Mutations in a minibinder against a halobacterial response regulator

The target is a response regulator from Halobacteria, possibly a single domain of it.

Target sequence: MTTTETPDRAVDERRAEHIRVLLVDDSPDYLDALAGVLGGRYPDIEVSTATSAPDAFTVLNEEPVDCIVSDYRMPSVDGLEFLSAVRDEYPNTSFIMFTNKGNETVEGEAAAIGATDYLRKAGDVGGTDRLVERIRDAVGTGA

Starting binder sequence: SRLRRRARKLARKMKKLPLYSYAEIEELKDEFPDLVEAYEAEGTEDEVEDAKQFYNVSLEKIEIVYEERAAQ

Structure prediction before any mutation:
């Protein structure tokens, strides 16, 4: 006797589903503050942090990650190098480049390597709401 | 450097935010513009941008504390 599954998932989105986000930035103070805002204000967001590309890969190796949000300027392995390495091992994980400098060259290179999105850390419009909207769009949960 | 020490002190205060009175939080908020100005005068472009990012997200964290307390 086999269990018949009749999913009715199309009717209703699961409100308890969590998006697992890895924030990567070389500033631990900024990361702590941003993780606190995301985890505290958005109950569907679970946050892990890493201060370097090698630390980020340790997290990726140990836990599921739905979306990476990475700064560009980091010592040793910058965000473009990190993105390239991520695409070699995690071709389908969402990756948002999140940086405070507008640079058409960096944006174009990120897109060419396979970034899911590129977002500026513009500090005045919507705060972290805009980042969360882009995270949700990137993982396909819709808002 | 002196600016990095000042930023670290401020970050440590931010970790203790739930323990602060409203008056102490307002004093803490006032330290951020002065830090950003100091970086604008003496820091690299990257350091200035980092300080501004830290300030902006710290204000959001403070707002969360206010919202949580108002809900009690």
């Amino acid at each position: 006797m086999t269990t018949t599954e009749t999913p009715d998932r199309a009717v209703d989105e699961r409100r308890a589903e969590h998006i697992r986000v890895l924030l990567v930035d070389d500033s631990p103070d900024y990361l702590d503050a941003l993780a606190g805002v995301l985890g505290g204000r958005y109950p569907d967001i679970e946050v892990s942090t890493a201060t370097s590309a090698p630390d980020a890969f340790t997290v990726l190796n140990e836990e599921p990650v739905d979306c990476i949000v990475s700064d560009y300027r980091m010592p040793s392995v910058d965000g473009l190098e990190f993105l390239s390495a991520v695409r070699d091992e995690y071709p389908n994980t969402s990756f948002i480049m999140f940086t405070n400098k507008g640079n058409e060259t960096v944006e174009g290179e990120a897109a060419a390597i396979g970034a899911t999105d590129y977002l500026r850390k513009a500090g005045d419009v919507g705060g972290t709401d805009r980042l969360v909207e882009r995270i949700r769009d990137a993982v396909g949960t819709g808002a | 450097s002196r600016l990095r020490r000042r930023a670290r002190k401020l970050a440590r205060k931010m970790k203790k935010l739930p323990l602060y009175s409203y008056a102490e939080i307002e004093e803490l908020k006032d330290e951020f513009p002065d830090l950003v100005e100091a970086y604008e005068a003496e820091g690299t472009e990257d350091e200035v941008e980092d300080a501004k990012q830290f300030y902006n997200v710290s204000l959001e964290k403070i707002e969360i504390v206010y919202e949580e307390r108002a809900a009690q």

All structures and binding outcomes described here come from computation rather than experiment.

E49Y+N56S appears detrimental to predicted binding relative to the starting binder, which serves as the first reference. In the reference, E49 and N56 of the binder's third helix only graze target N100 and G123, respectively. The mutant cannot be placed on the target with confidence, and such faint original contacts do little to explain why. Neither mutation is kept.

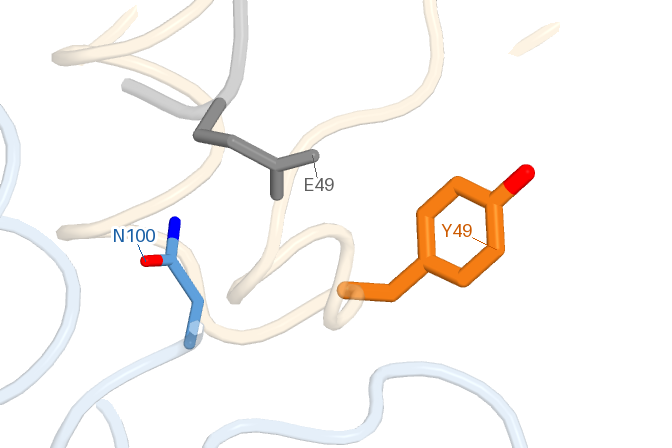
E49Y laid onto the reference pose near target N100, with the old side chain in gray, the new one in orange and the target in blue. Dashes in these pictures mark polar contacts in a single prediction; the description keeps to bonds found in a majority of the models.

Basically, E60A+I64V pushes predicted binding downward. In the third helix, binder E60 rests against target V37 and T128 and hydrogen bonds to T128, while binder I64 lies against target V37 and R41. The mutant has no reliable pose. Alanine cannot form the side-chain hydrogen bond and valine has less reach than isoleucine, but this pair alone does not separate the two effects. The reference stands.

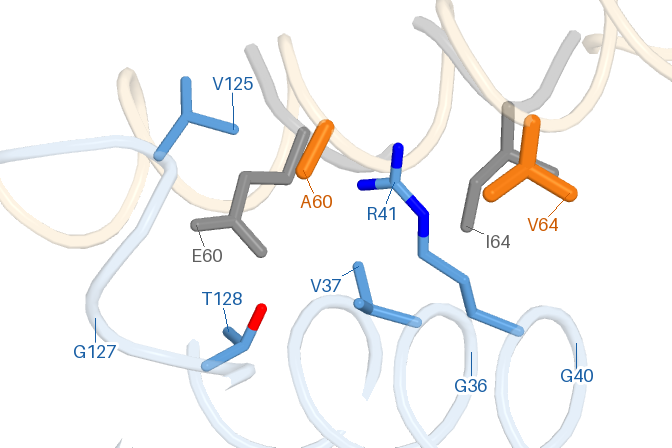
E60A+I64V beside target V37, G40, R41 and T128.

In this binder, A7T+I64V greatly boosts predicted binding. Binder A7, in the first helix, skims target D29, and T7 makes no lasting contact. Binder V64 keeps the contacts of isoleucine with target V37 and R41 and adds G40. The shorter branched side chain may sit more snugly where glycine leaves the target backbone exposed, although A7T could also contribute. Valine is evidently tolerated here, which points to E60A as the likely liability in the previous mutant. A7T+I64V becomes the reference.

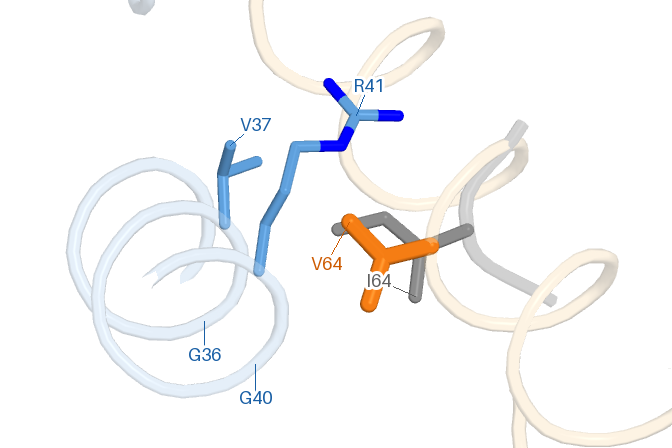
I64V beside target G36, V37, G40 and R41.

L3M+E60L appears strongly detrimental to predicted binding. Binder L3, in the first helix, has no persistent contact with the target, whereas binder E60 touches target V37 and hydrogen bonds to T128. No dependable pose emerges for the mutant. Leucine could still offer a nonpolar surface to V37 but cannot accept a hydrogen bond, so loss of the carboxylate is the more plausible cause. Both mutations are discarded.

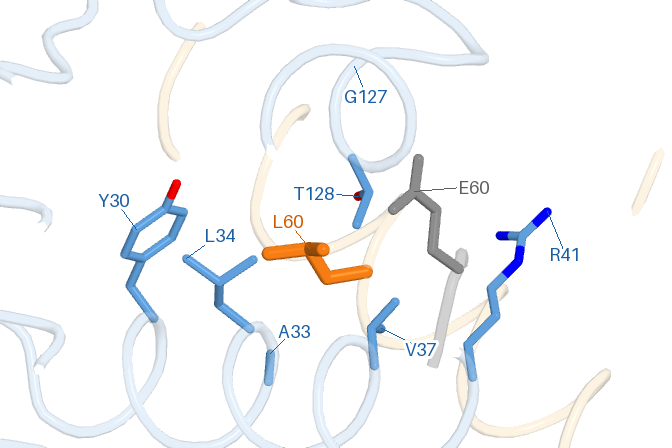
E60L among target A33, L34, V37, R41 and T128.

Basically, K15F+N56D pushes predicted binding sharply downward. In the reference, K15 of the binder's first helix forms a salt bridge with target D32, and binder N56 lies against target G123 and hydrogen bonds to its backbone. The mutant's placement is uncertain. Phenylalanine cannot pair with an acid, and aspartate lacks the amide hydrogen bond donor while bringing negative charge near target D124. Either change could account for the result, and the reference is retained.

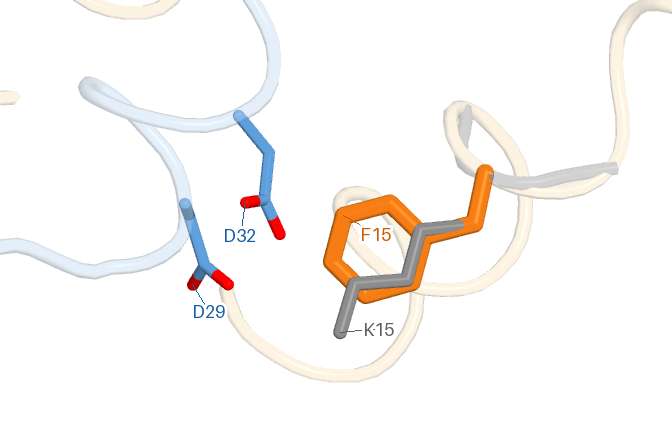
K15F laid onto the reference pose near target D29 and D32.

In this binder, E60K+V64K greatly reduces predicted binding. The mutations replace the glutamate that hydrogen bonds to target T128 and the valine that covers target V37, G40 and R41, and the model no longer settles on a pose. Two lysines near target R41 would be expected to repel it, and neither reproduces the chemistry it replaces. The pair is not carried forward.

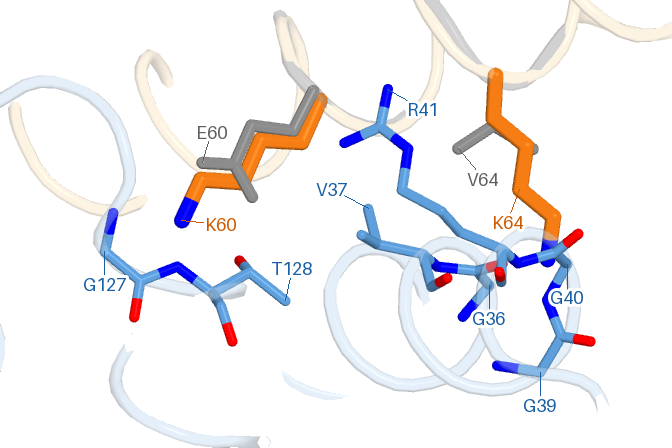
E60K+V64K laid onto the reference pose near target V37, G40, R41 and T128.

N56Q+E68R appears detrimental to predicted binding. Binder Q56 lies against target D124 but loses the packing and backbone hydrogen bond that N56 makes with target G123. Position 68, near the end of the third helix, only brushes target G40 as either glutamate or arginine. The extra methylene of glutamine probably carries the amide out of register with the loop, suggesting that length matters as well as the functional group. The reference is unchanged.

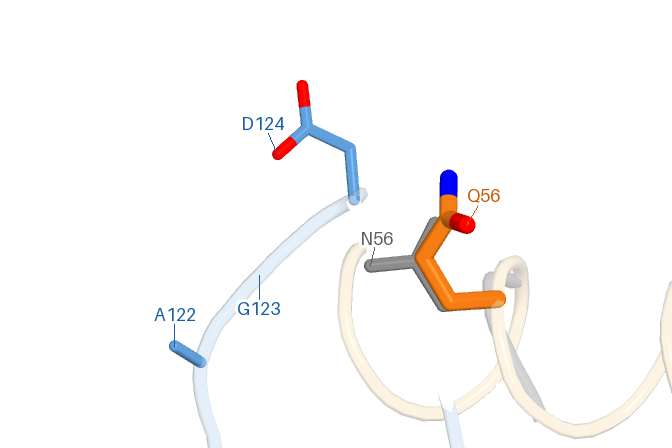
N56Q beside target A122, G123 and D124.

Basically, E45D+K61L pushes predicted binding upward. Both positions lie in the binder's third helix, and position 45 stays clear of the target with either acid. Binder K61 makes only glancing contact with target A33 and V37, whereas L61 packs against A33, G36 and V37. These small nonpolar residues form a shallow patch on a target helix that should suit leucine better than a flexible, charged lysine. K61L is therefore the likelier source of the gain, though it is not tested alone. Both mutations enter the reference.

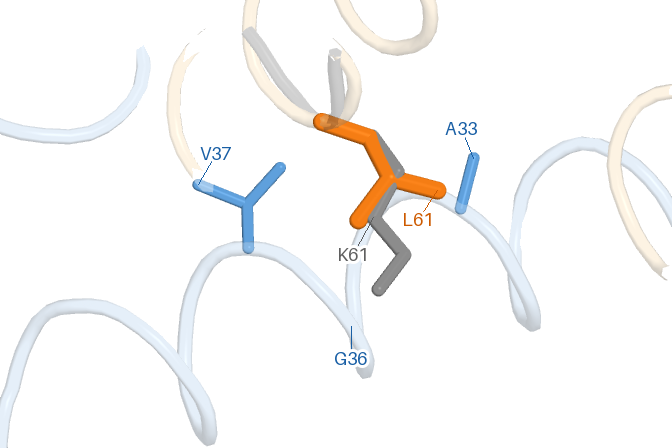
K61L beside target A33, G36 and V37.

In this binder, E60M+E63W greatly reduces predicted binding. In the reference, binder E60 and its neighbor one turn along the helix, E63, each form a salt bridge with target R41, and E60 also packs against target V37 and T128 and hydrogen bonds to T128. The mutant yields no trustworthy pose. Methionine and tryptophan add nonpolar bulk but cannot balance the arginine's charge, which probably explains the loss. Neither is adopted.

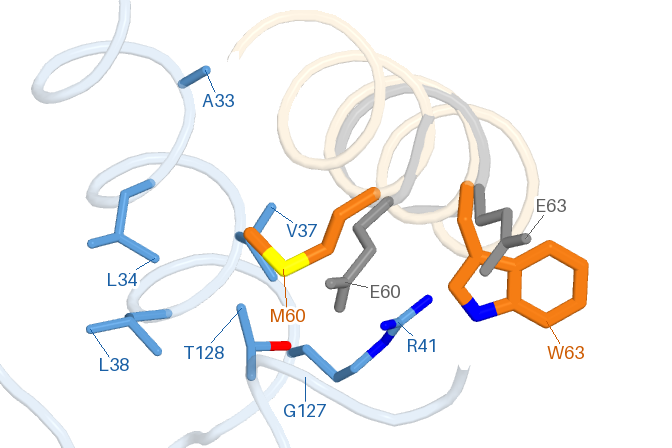
E60M+E63W laid onto the reference pose near target V37, R41 and T128.

D46E+E68R appears inconsequential for predicted binding. Early in the third helix, binder D46 rests against target K101, whereas E46 forms a salt bridge with target R73. Binder R68 now packs on target G40 and hydrogen bonds to its backbone. Elsewhere, binder E60 gains a hydrogen bond to the backbone of target G127, but binder D50 loses its salt bridge with target K101. The gains and losses may cancel. This tolerance of E68R also suggests that N56Q was the costly half of N56Q+E68R. The reference stays as it is.

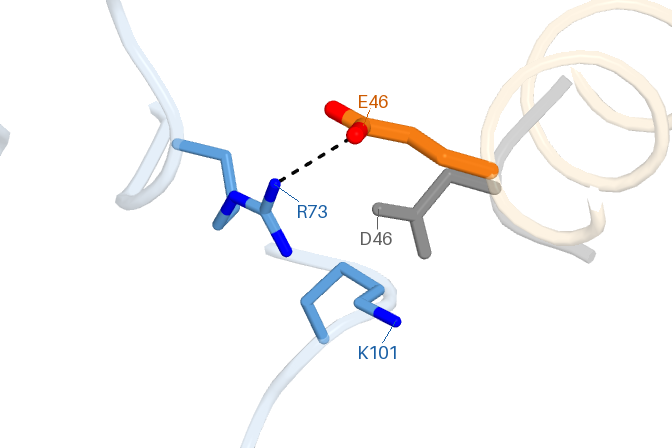
D46E beside target R73 and K101.

Basically, F54H+S58L pushes predicted binding steeply downward. In the middle of the third helix, binder F54 packs against target D29, and H54 contacts both D29 and Y30. Position 58 is only marginally in touch with target A33 as either serine or leucine. Meanwhile, binder Q53 loses its packing against target Y30. A more polar ring or a bulkier residue at 58 may unsettle this stretch, but the contacts do not explain so large a drop. The mutant is set aside.

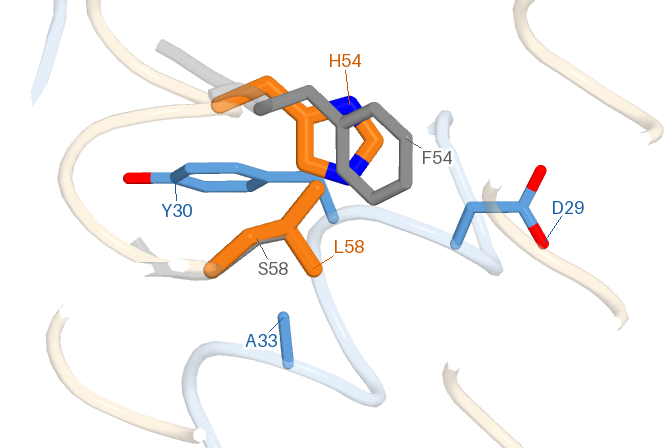
F54H+S58L beside target D29, Y30 and A33.

In this binder, V65E+E68A boosts predicted binding. Position 65, late in the third helix, does not engage the target before or after mutation, and A68 gives up the faint contact of E68 with target G40. The direct contacts thus offer no explanation. Glutamate and alanine both favor helices more than valine does, so an indirect effect on the binding helix is possible. The mutant becomes the reference.

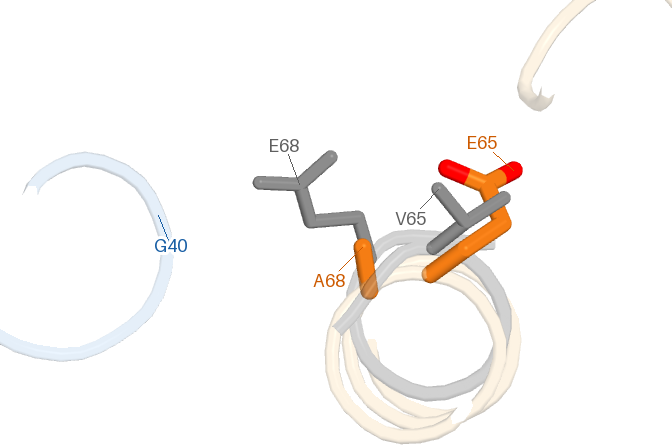
V65E+E68A near target G40.

D50E+L61A appears strongly detrimental to predicted binding. Binder D50, in the third helix, forms a salt bridge with target K101, whereas the longer E50 ends up near the like charge of target D26. Binder A61 scarcely reaches target V37, leaving behind the patch of A33, G36 and V37 that leucine covers. Binder Q53 gains a hydrogen bond to target K121, but binder D46 loses contact with target K101 and binder E63 loses its salt bridge with target R41. Both repulsion and lost packing plausibly contribute, and the reference is kept.

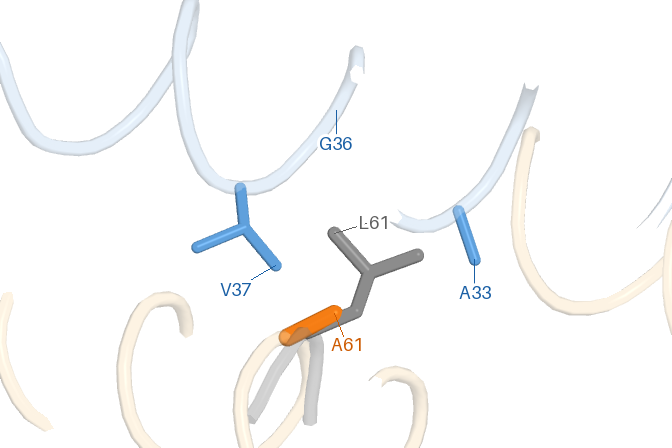
L61A beside target A33, G36 and V37.

Basically, Y22D+E37K leaves predicted binding about where it is. Both positions lie in the binder's second helix and make no sustained contact with the target in either design. Their distance from the interface probably explains why such large chemical changes matter so little. They are not carried forward.

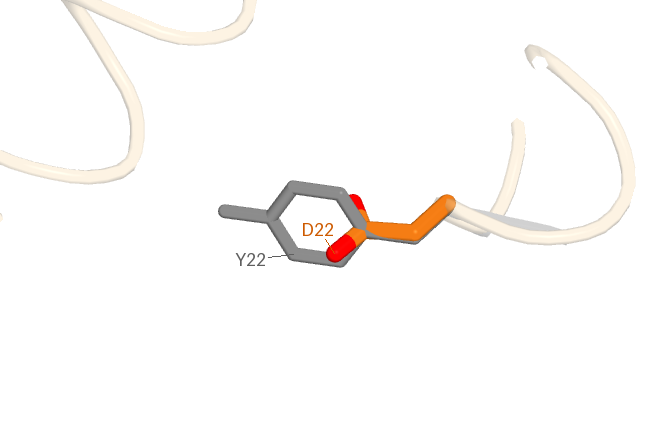
Y22D, with no target residue close enough to be drawn.

In this binder, E49L+E67D greatly reduces predicted binding. Toward opposite ends of the third helix, binder E49 hydrogen bonds to target N100 and binder E67 forms a salt bridge with target R41. The mutant's position on the target is poorly defined. Leucine cannot make the hydrogen bond, and aspartate keeps the charge but may be too short to reach the arginine. Their separate contributions are unresolved, and neither is retained.

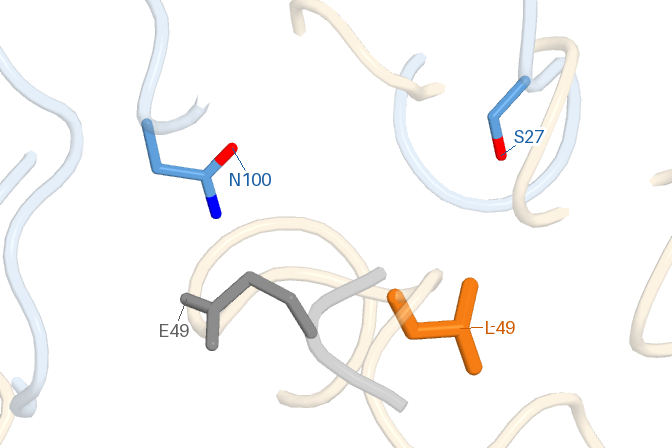
E49L laid onto the reference pose near target S27 and N100.

E60L+E63Q appears strongly detrimental to predicted binding. In the reference, binder E60 packs against target V37, V125, G126 and T128, forms a salt bridge with R41, and hydrogen bonds to T128 and the backbone of G126 and G127. L60 keeps only the packing against V37 and T128. Binder Q63 merely grazes target R41, with which E63 forms a salt bridge. Farther away, binder K15 loses its packing against target D32, and binder D46 and D50 lose their contacts with target K101. Nonpolar contact at position 60 seems unable to replace the polar network, consistent with every other substitution there. The reference is unchanged.

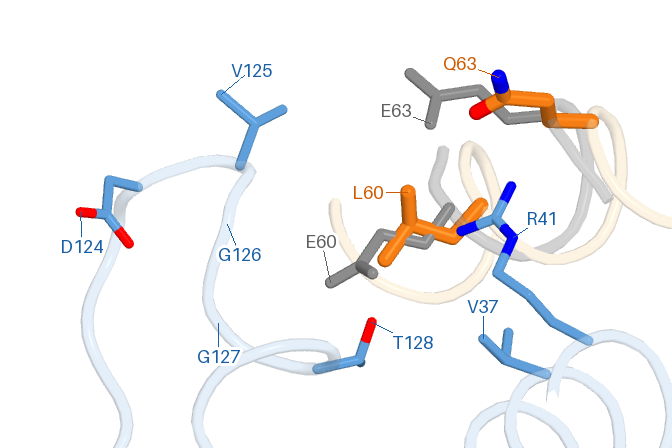
E60L+E63Q beside target V37, R41 and residues D124 to T128.

The best design overall carries A7T+E45D+K61L+I64V+V65E+E68A. It is predicted to bind far better than the starting binder, and its interface is modelled with confidence.

Final binder sequence: SRLRRRTRKLARKMKKLPLYSYAEIEELKDEFPDLVEAYEAEGTDDEVEDAKQFYNVSLELIEVEYEARAAQ

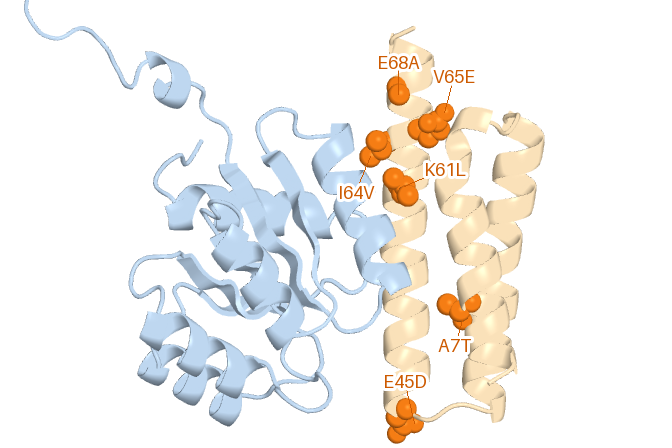
The final complex, with the target in pale blue, the binder in pale orange and the side chains that differ from the start as orange spheres.

Against this target, the predictions favor a binder helix with a nonpolar center flanked by precisely placed polar groups, with the caveat that every mutation was assessed as part of a pair. Binder V57, L61 and V64 cover the target surface formed by Y30, A33, L34, G36, V37 and G40. Leucine is preferred to lysine or alanine at 61, and compact valine suits 64. The best-supported requirement is glutamate at binder position 60, which links target R41 to the G126 to T128 segment, since every mutant lacking it fares worse. Binder E63 and E67 supply further acidic partners for target R41.

Around this center, the predictions favor binder N56 for the backbone of target G123, D50 for target K101, E49 for target N100 and K15 for target D32. Binder Q53 and F54 lie against target Y30 and D29, respectively, and binder D46 pairs with target R73. The changes to avoid are replacing these polar anchors with nonpolar residues, placing lysines at 60 and 64 near target R41, shrinking the side chain at 61, and altering side-chain length at 50, 56 or 67. Binder positions 22, 37, 46 and 68 appear more tolerant.